The binder covers a largely hydrophobic surface on a DUF6894 domain-containing protein from Rubellimicrobium rubrum. On one side lies a helix with exposed alanines and threonines. Beside it run two strand residues and a long loop that carries an aspartate and a row of valines.

Target sequence: MPRYFFNIEDDRHLSDQVGVVLPDLEAARVTAVATSGAIIKDHAKRFWPDPNWKMRVTDEQGSIVCDLSFTGTVGAS

The binder is a nanobody, numbered sequentially along its chain, and it starts as: QVQLQESGGGLVQAGGSLRLSCAGSGRTGTTLYTAWFRQAPGKEREFVSSILFLVDLPVYRDSVKGRFTIARDNAANAVYLQMNSLKPEDTAVYYCAAYDYLTLKLYWGQGTQVTVSS

The target's helix contributes residues from Ala27 to Asp42, its long loop from Arg12 to Pro23, and its strand Phe6 and Ile8. Each mutant is built on the parent sequence, meaning the best binder so far. All structures and binding effects here are computed and still await experimental testing.

The first mutant pairs Leu32→Gln in CDR1 with Tyr99→Arg in CDR3. Leu32 rests against target Thr35, while Tyr99 hydrogen-bonds to target Asp16 and touches Val18. This variant is predicted to gain affinity and becomes the parent sequence. Gln32 now hydrogen-bonds to Thr35, and Arg99 forms a salt bridge with Asp16. Both pairings suit their polar partners, and either could account for the gain.

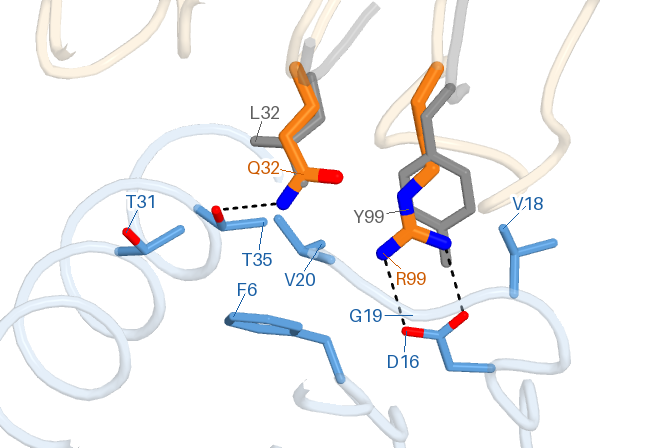
Tyr99→Arg and Leu32→Gln near target Asp16 and Thr35, with old side chains in gray, new ones in orange and target residues in blue. In every panel, a dashed line is a polar contact in that particular model; the description keeps to bonds found in a majority of the models.

Leu104→Lys changes a CDR3 residue nestled against target Ile8, Leu14 and Asp16. As a result of the swap, predicted affinity falls sharply. No reliable bound structure emerges, but the cost of placing a charge among aliphatic side chains probably outweighs any attraction to Asp16.

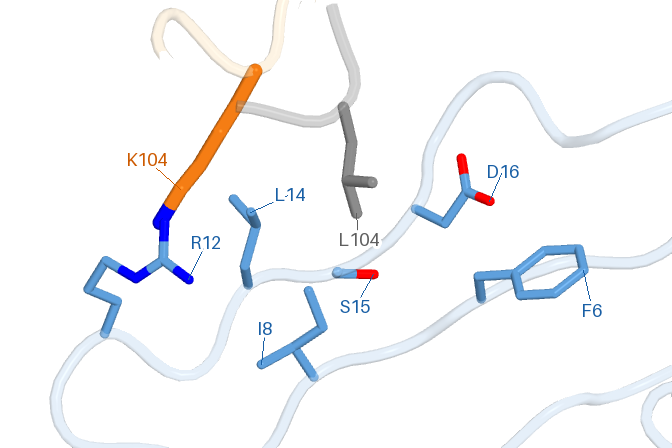
Leu104→Lys laid onto the parent's pose, near target Ile8, Leu14 and Asp16.

Tyr33→Arg replaces a CDR1 ring that lies on target Val20. The modelled interface after this swap is plausibly far less stable. The binder cannot be placed with confidence, and a flexible, charged side chain may simply be a poor cover for valine.

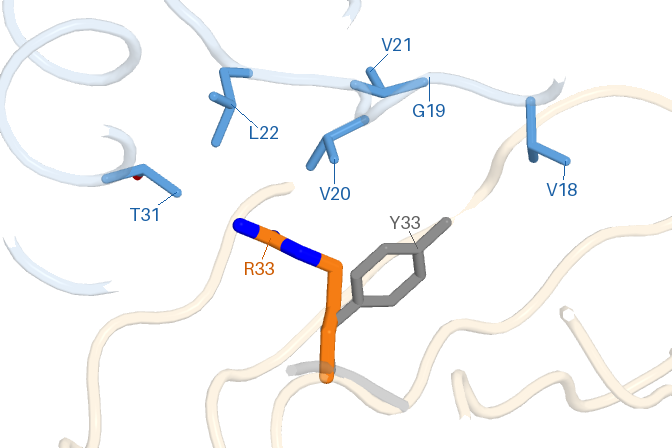
Tyr33→Arg laid onto the parent's pose, beside target Gly19 and Val20.

Arg99→Leu alters the residue that forms the salt bridge with target Asp16. If the binder undergoes this swap, its complex is expected to form much less readily. The bound arrangement is uncertain, though leucine cannot pair with a carboxylate, which suggests that Asp16 needs a polar partner.

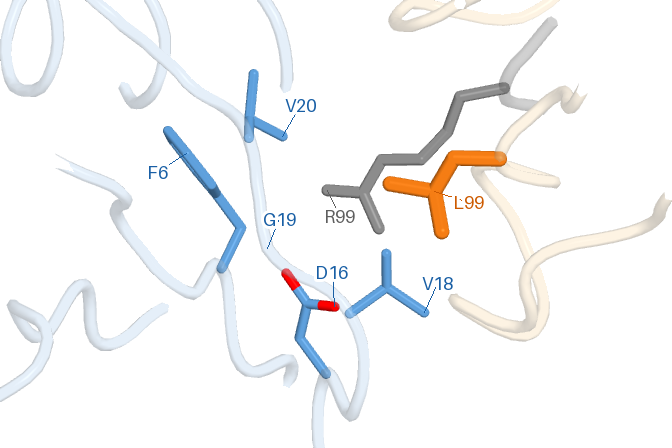
Arg99→Leu near target Asp16, Val18 and Val20.

Tyr101→Leu changes a CDR3 residue that covers Ala38 and Ile39 on the target helix and hydrogen-bonds to its Asp42. Predicted binding deteriorates greatly. Leu101 touches target Thr35 instead, binder Gln32 loses its hydrogen bond there, and binder Leu52 leaves target Leu22. Leucine seems to lack the reach and breadth of the tyrosine ring.

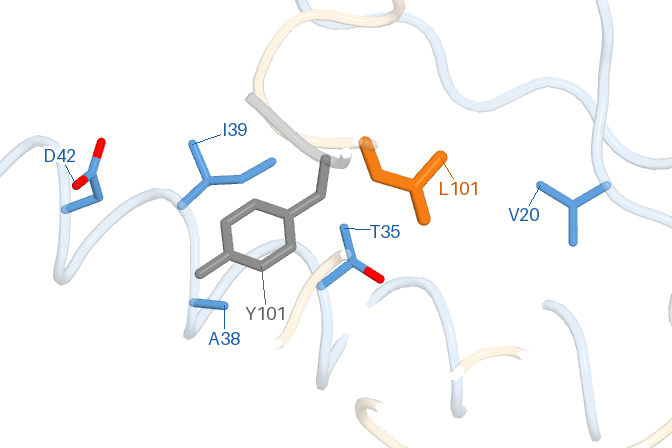
Tyr101→Leu beside target Thr35, Ala38, Ile39 and Asp42.

Gln32→Tyr, Tyr33→Trp and Leu54→Gln come together. Gln32 bonds to target Thr35, Tyr33 contacts target Val20, and Leu54 in CDR2 sits on target Ala34, Thr35 and Ala38. This variant loses predicted affinity. Tyr32 leans on Thr35 and Ala38 and Trp33 keeps Val20, but Gln54 only grazes the helix. Losing the leucine's nonpolar fit is one plausible cause, although it cannot be separated from the other swaps.

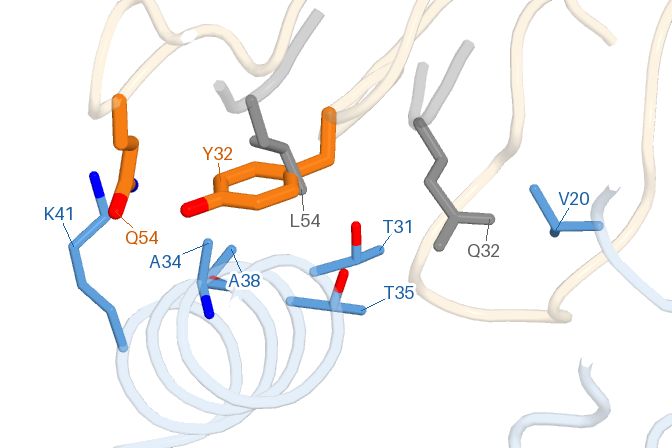
Gln32→Tyr and Leu54→Gln near target Ala34, Thr35, Ala38 and Lys41.

Leu52→Phe enlarges a CDR2 side chain that touches target Leu22 and Thr31. As a result, computed affinity increases, and the mutant becomes the parent sequence. Phe52 keeps both contacts and adds target Val20, while binder Leu102 picks up target Ile39. The broader ring probably fills the space between the target's loop and helix more completely.

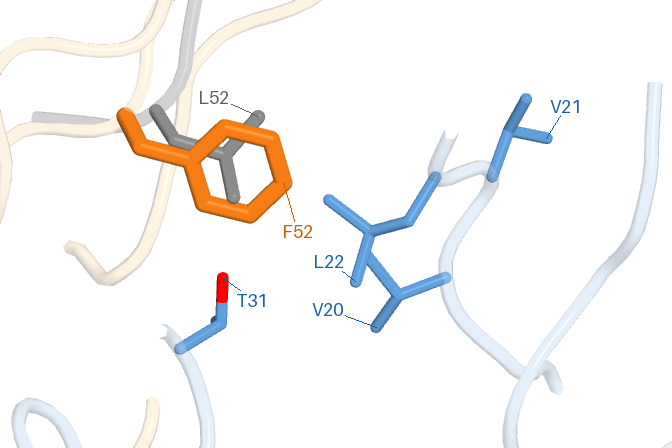
Leu52→Phe among target Val20, Leu22 and Thr31.

Thr30→Ser and Gln32→Leu both fall in CDR1, where Thr30 brushes target Asp42 and Gln32 bonds to target Thr35. The modelled interface is plausibly less stable afterward. Ser30 has no lasting contact, and Leu32 meets Thr35 without a hydrogen bond. CDR3 also gives up nonpolar contacts with target Val18, Val20 and Ile39, although its Arg99 gains a bond to the backbone of target Gly19. Either swap could be responsible.

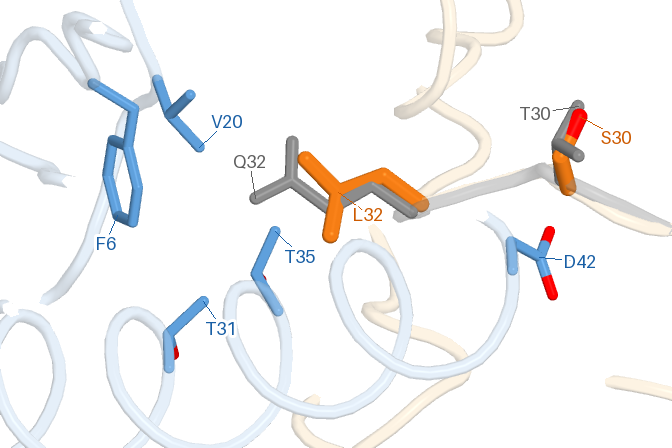
Gln32→Leu and Thr30→Ser with target Thr35 and Asp42.

Arg99→Gln and Tyr101→Ser shorten two CDR3 side chains. Arg99 engages Asp16 and Val20 on the target loop, and Tyr101 spans Thr35, Ala38, Ile39 and Asp42 on the target helix. With both swaps, the complex is expected to form far less readily. There is no dependable structure to inspect, but removing the charge and the ring together presumably loosens the hold on both sides of the site.

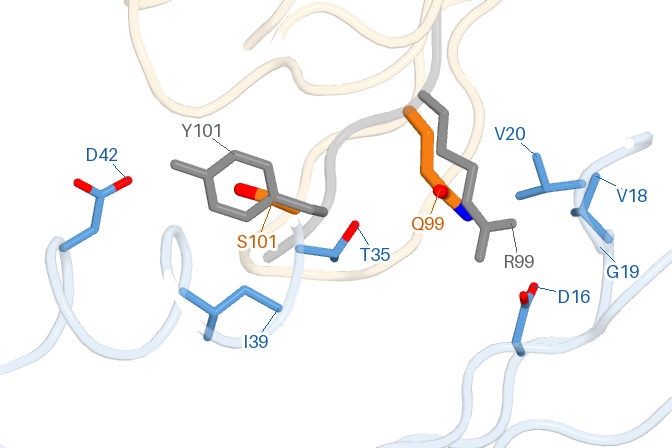
Arg99→Gln and Tyr101→Ser near target Asp16, Val20, Ile39 and Asp42.

Gly29→Ser is combined with Gln32→Leu. Gly29, in CDR1, lies just within reach of target Asp42, and Gln32 bonds to target Thr35. Predicted binding deteriorates. Ser29 finds no steady partner, Leu32 rests on Thr35, and CDR3 loses contacts with target Val20 and Ile39. The missing hydrogen bond may contribute, though this pair does not isolate it.

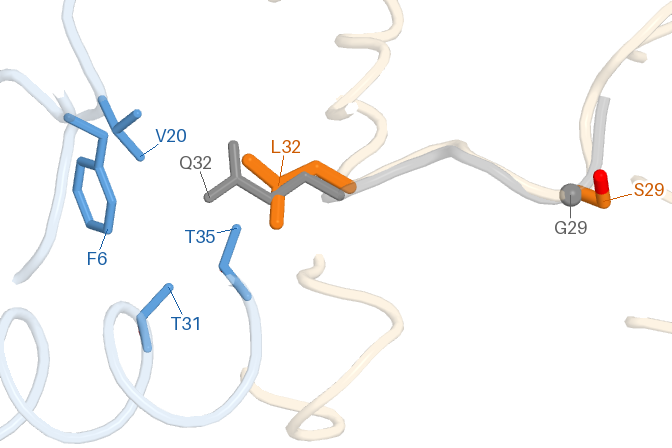
Gln32→Leu and Gly29→Ser with target Val20, Thr31 and Thr35.

Gly29→Ser is next paired with Thr34→Ile, also in CDR1. Gly29 skims target Asp42, and Thr34 has no regular contact with the target. This variant gains predicted affinity and becomes the parent sequence. Neither new side chain engages the target, and binder Leu102 loses target Ile39, so the contacts do not explain the gain. An effect on the shape of CDR1 is possible.

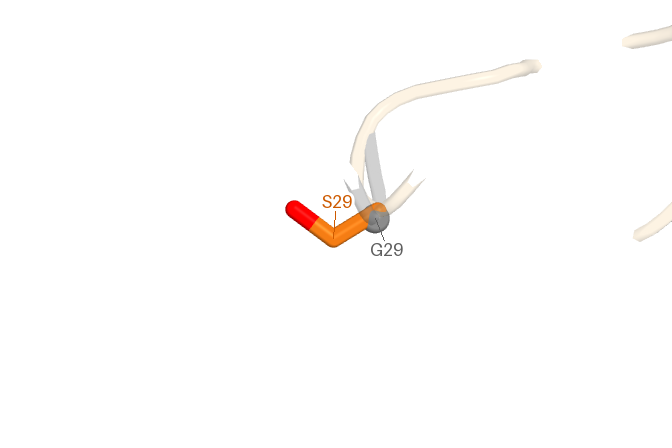
Gly29→Ser, with no target residue close enough to be drawn.

Gln32→Leu now comes alone, replacing the amide that bonds to target Thr35. As a result, predicted affinity decreases. Leu32 still touches Thr35, binder Val59 loses target Met1, and binder Arg99 trades its contact with target Val20 for a bond to the Gly19 backbone. In this background, a hydrogen bond to the threonine appears to be worth more than nonpolar contact.

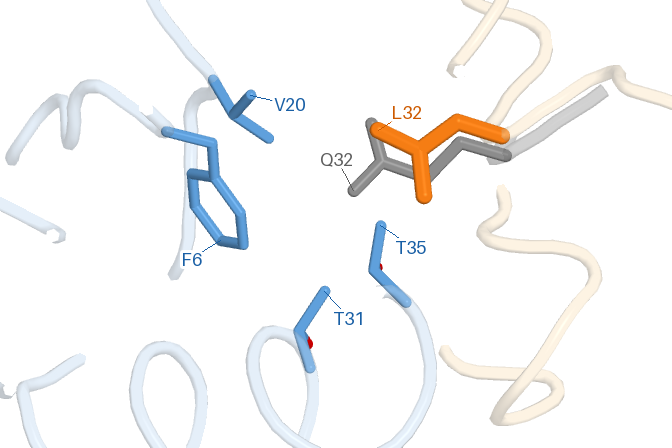
Gln32→Leu beside target Val20, Thr31 and Thr35.

Thr30→Ser accompanies Leu104→Met. Thr30 makes only glancing contact with target Asp42, whereas Leu104 fits against target Ile8, Leu14 and Asp16. The computed interface after these swaps is plausibly less stable. Ser30 has no steady contact, and Met104 keeps Ile8 and reaches target Phe6 while leaving Leu14 and Asp16. That shift from loop to strand may be a poor trade here, but the serine could also carry the cost.

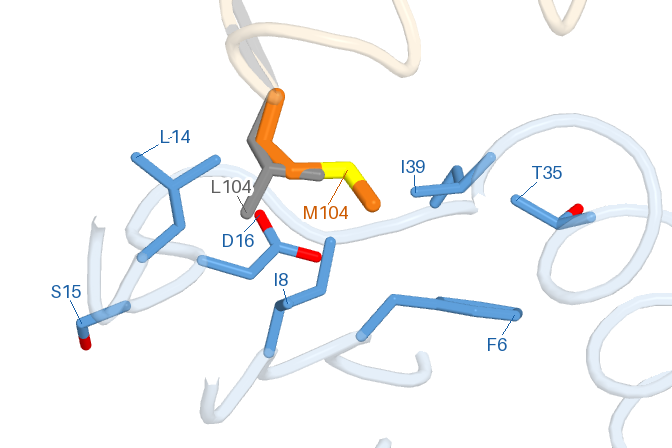
Leu104→Met among target Phe6, Ile8, Leu14 and Asp16.

Another mutant combines Thr31→Ile, Gln32→Leu and Leu104→Met. The binder's Thr31, in CDR1, has no steady target contact, Gln32 bonds to target Thr35, and Leu104 touches target Ile8, Leu14 and Asp16. If the binder takes all three swaps, its complex is predicted to form less readily. Ile31 stays off the target, Leu32 lies on Thr35, and Met104 retains only Ile8. The lost hydrogen bond and thinner packing could both contribute.

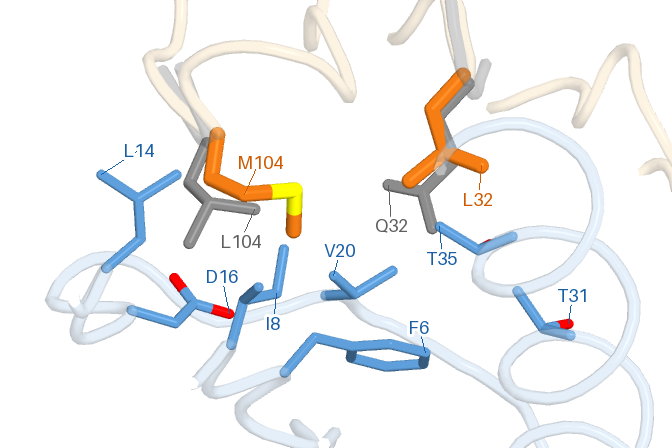
Leu104→Met and Gln32→Leu near target Ile8, Leu14 and Thr35.

Thr31→Ile is then made by itself, at a binder position with no persistent target contact. Predicted binding remains comparable, and the parent sequence is kept. Isoleucine finds no partner either, which suggests that the preceding loss came from the swaps at positions 32 and 104, singly or together.

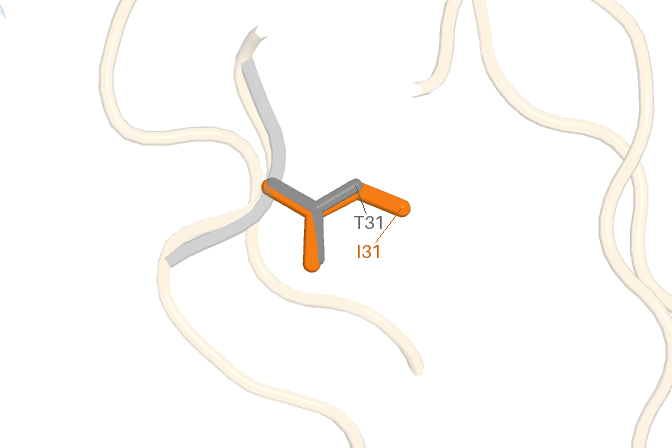
Binder Thr31→Ile, with no target residue near enough to show.

Arg99→His exchanges the side chain that pairs with target Asp16 and lies along target Val20. This variant is predicted to suffer a large loss of affinity. His99 scarcely reaches Asp16, and a new bond from binder Tyr33 to the backbone of target Gly19 does not compensate. Histidine is shorter and mostly uncharged at neutral pH, so it probably cannot sustain the salt bridge.

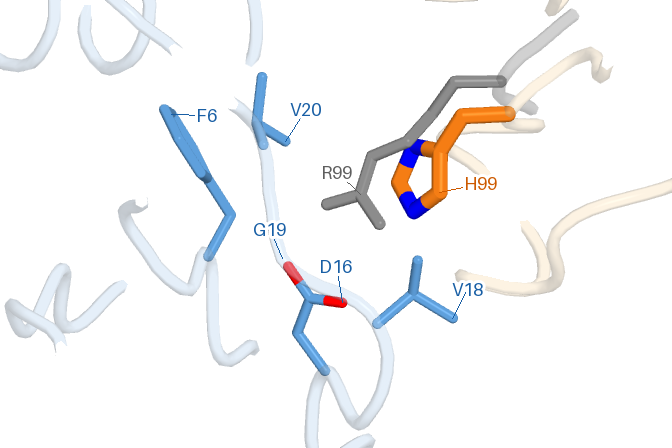
Arg99→His near target Asp16, Gly19 and Val20.

Gln32→Leu, Pro58→Leu and Leu104→Met are made together. Gln32 bonds to target Thr35, Pro58 in CDR2 has no steady target contact, and Leu104 sits against target Ile8, Leu14 and Asp16. As a result of these swaps, predicted affinity increases, and all three are carried forward. Leu32 rests on Thr35, Met104 contacts target Phe6 and Ile8, and Leu58 stays out of the interface. Binder Arg99 bonds to the backbone of target Gly19, while binder Tyr101 loses its bond to target Asp42.

The same swaps at 32 and 104 fared worse alongside the apparently neutral Thr31→Ile, so Pro58→Leu is the likely difference, although it is never tested alone. Its contacts offer no explanation, but replacing proline might let the CDR2 backbone settle differently.

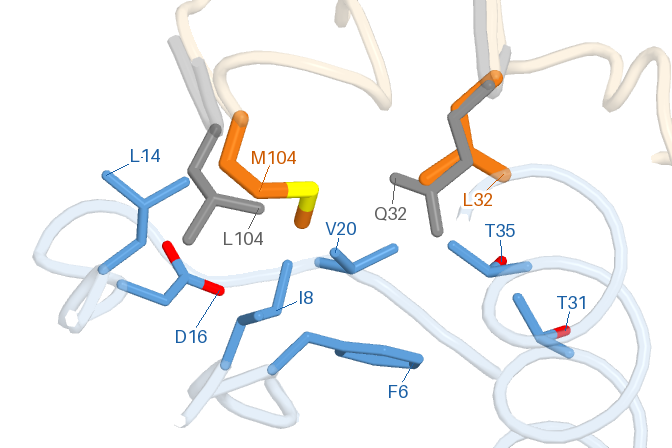
Leu104→Met and Gln32→Leu with target Phe6, Ile8 and Thr35.

This mutant is the best design overall and is predicted to bind far better than the start. It carries Gly29→Ser, Thr34→Ile, Leu52→Phe, Pro58→Leu, Tyr99→Arg and Leu104→Met, with position 32 back at its original leucine.

Final sequence: QVQLQESGGGLVQAGGSLRLSCAGSGRTSTTLYIAWFRQAPGKEREFVSSIFFLVDLLVYRDSVKGRFTIARDNAANAVYLQMNSLKPEDTAVYYCAARDYLTMKLYWGQGTQVTVSS

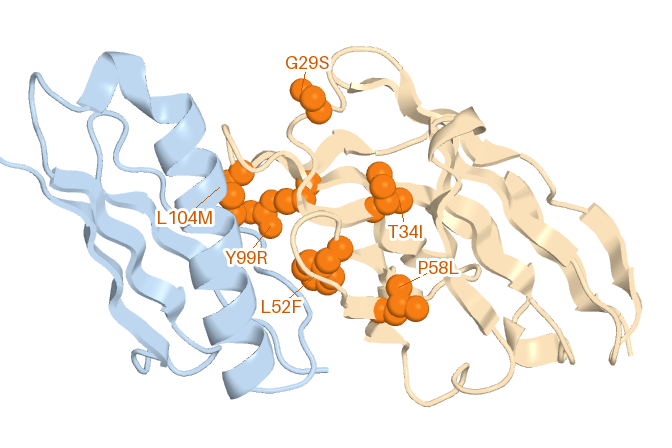
The final complex, with the target in pale blue, the binder in pale orange and the side chains that differ from the start as orange spheres.

The predictions favor a binder that combines a salt bridge to target Asp16 with broad nonpolar cover. Arginine at binder position 99 supplies the bridge. Aromatic rings suit position 101 over target Ala38 and Ile39, position 33 over target Val20, and position 52 among target Val20, Leu22 and Thr31. Leucine fits at 54 against the helix, and 104 calls for a hydrophobic side chain facing target Ile8.

Some preferences depend on context. Glutamine is favored over leucine at binder position 32 in a direct comparison, yet Leu32 and Met104 are both accommodated alongside Leu58. Positions 29, 34 and 58 change in improved designs without gaining contacts, so residues outside the interface deserve attention too. The predictions argue most strongly against a positive charge at 33 or 104, against leucine or histidine in place of Arg99, and against giving up the ring at 101.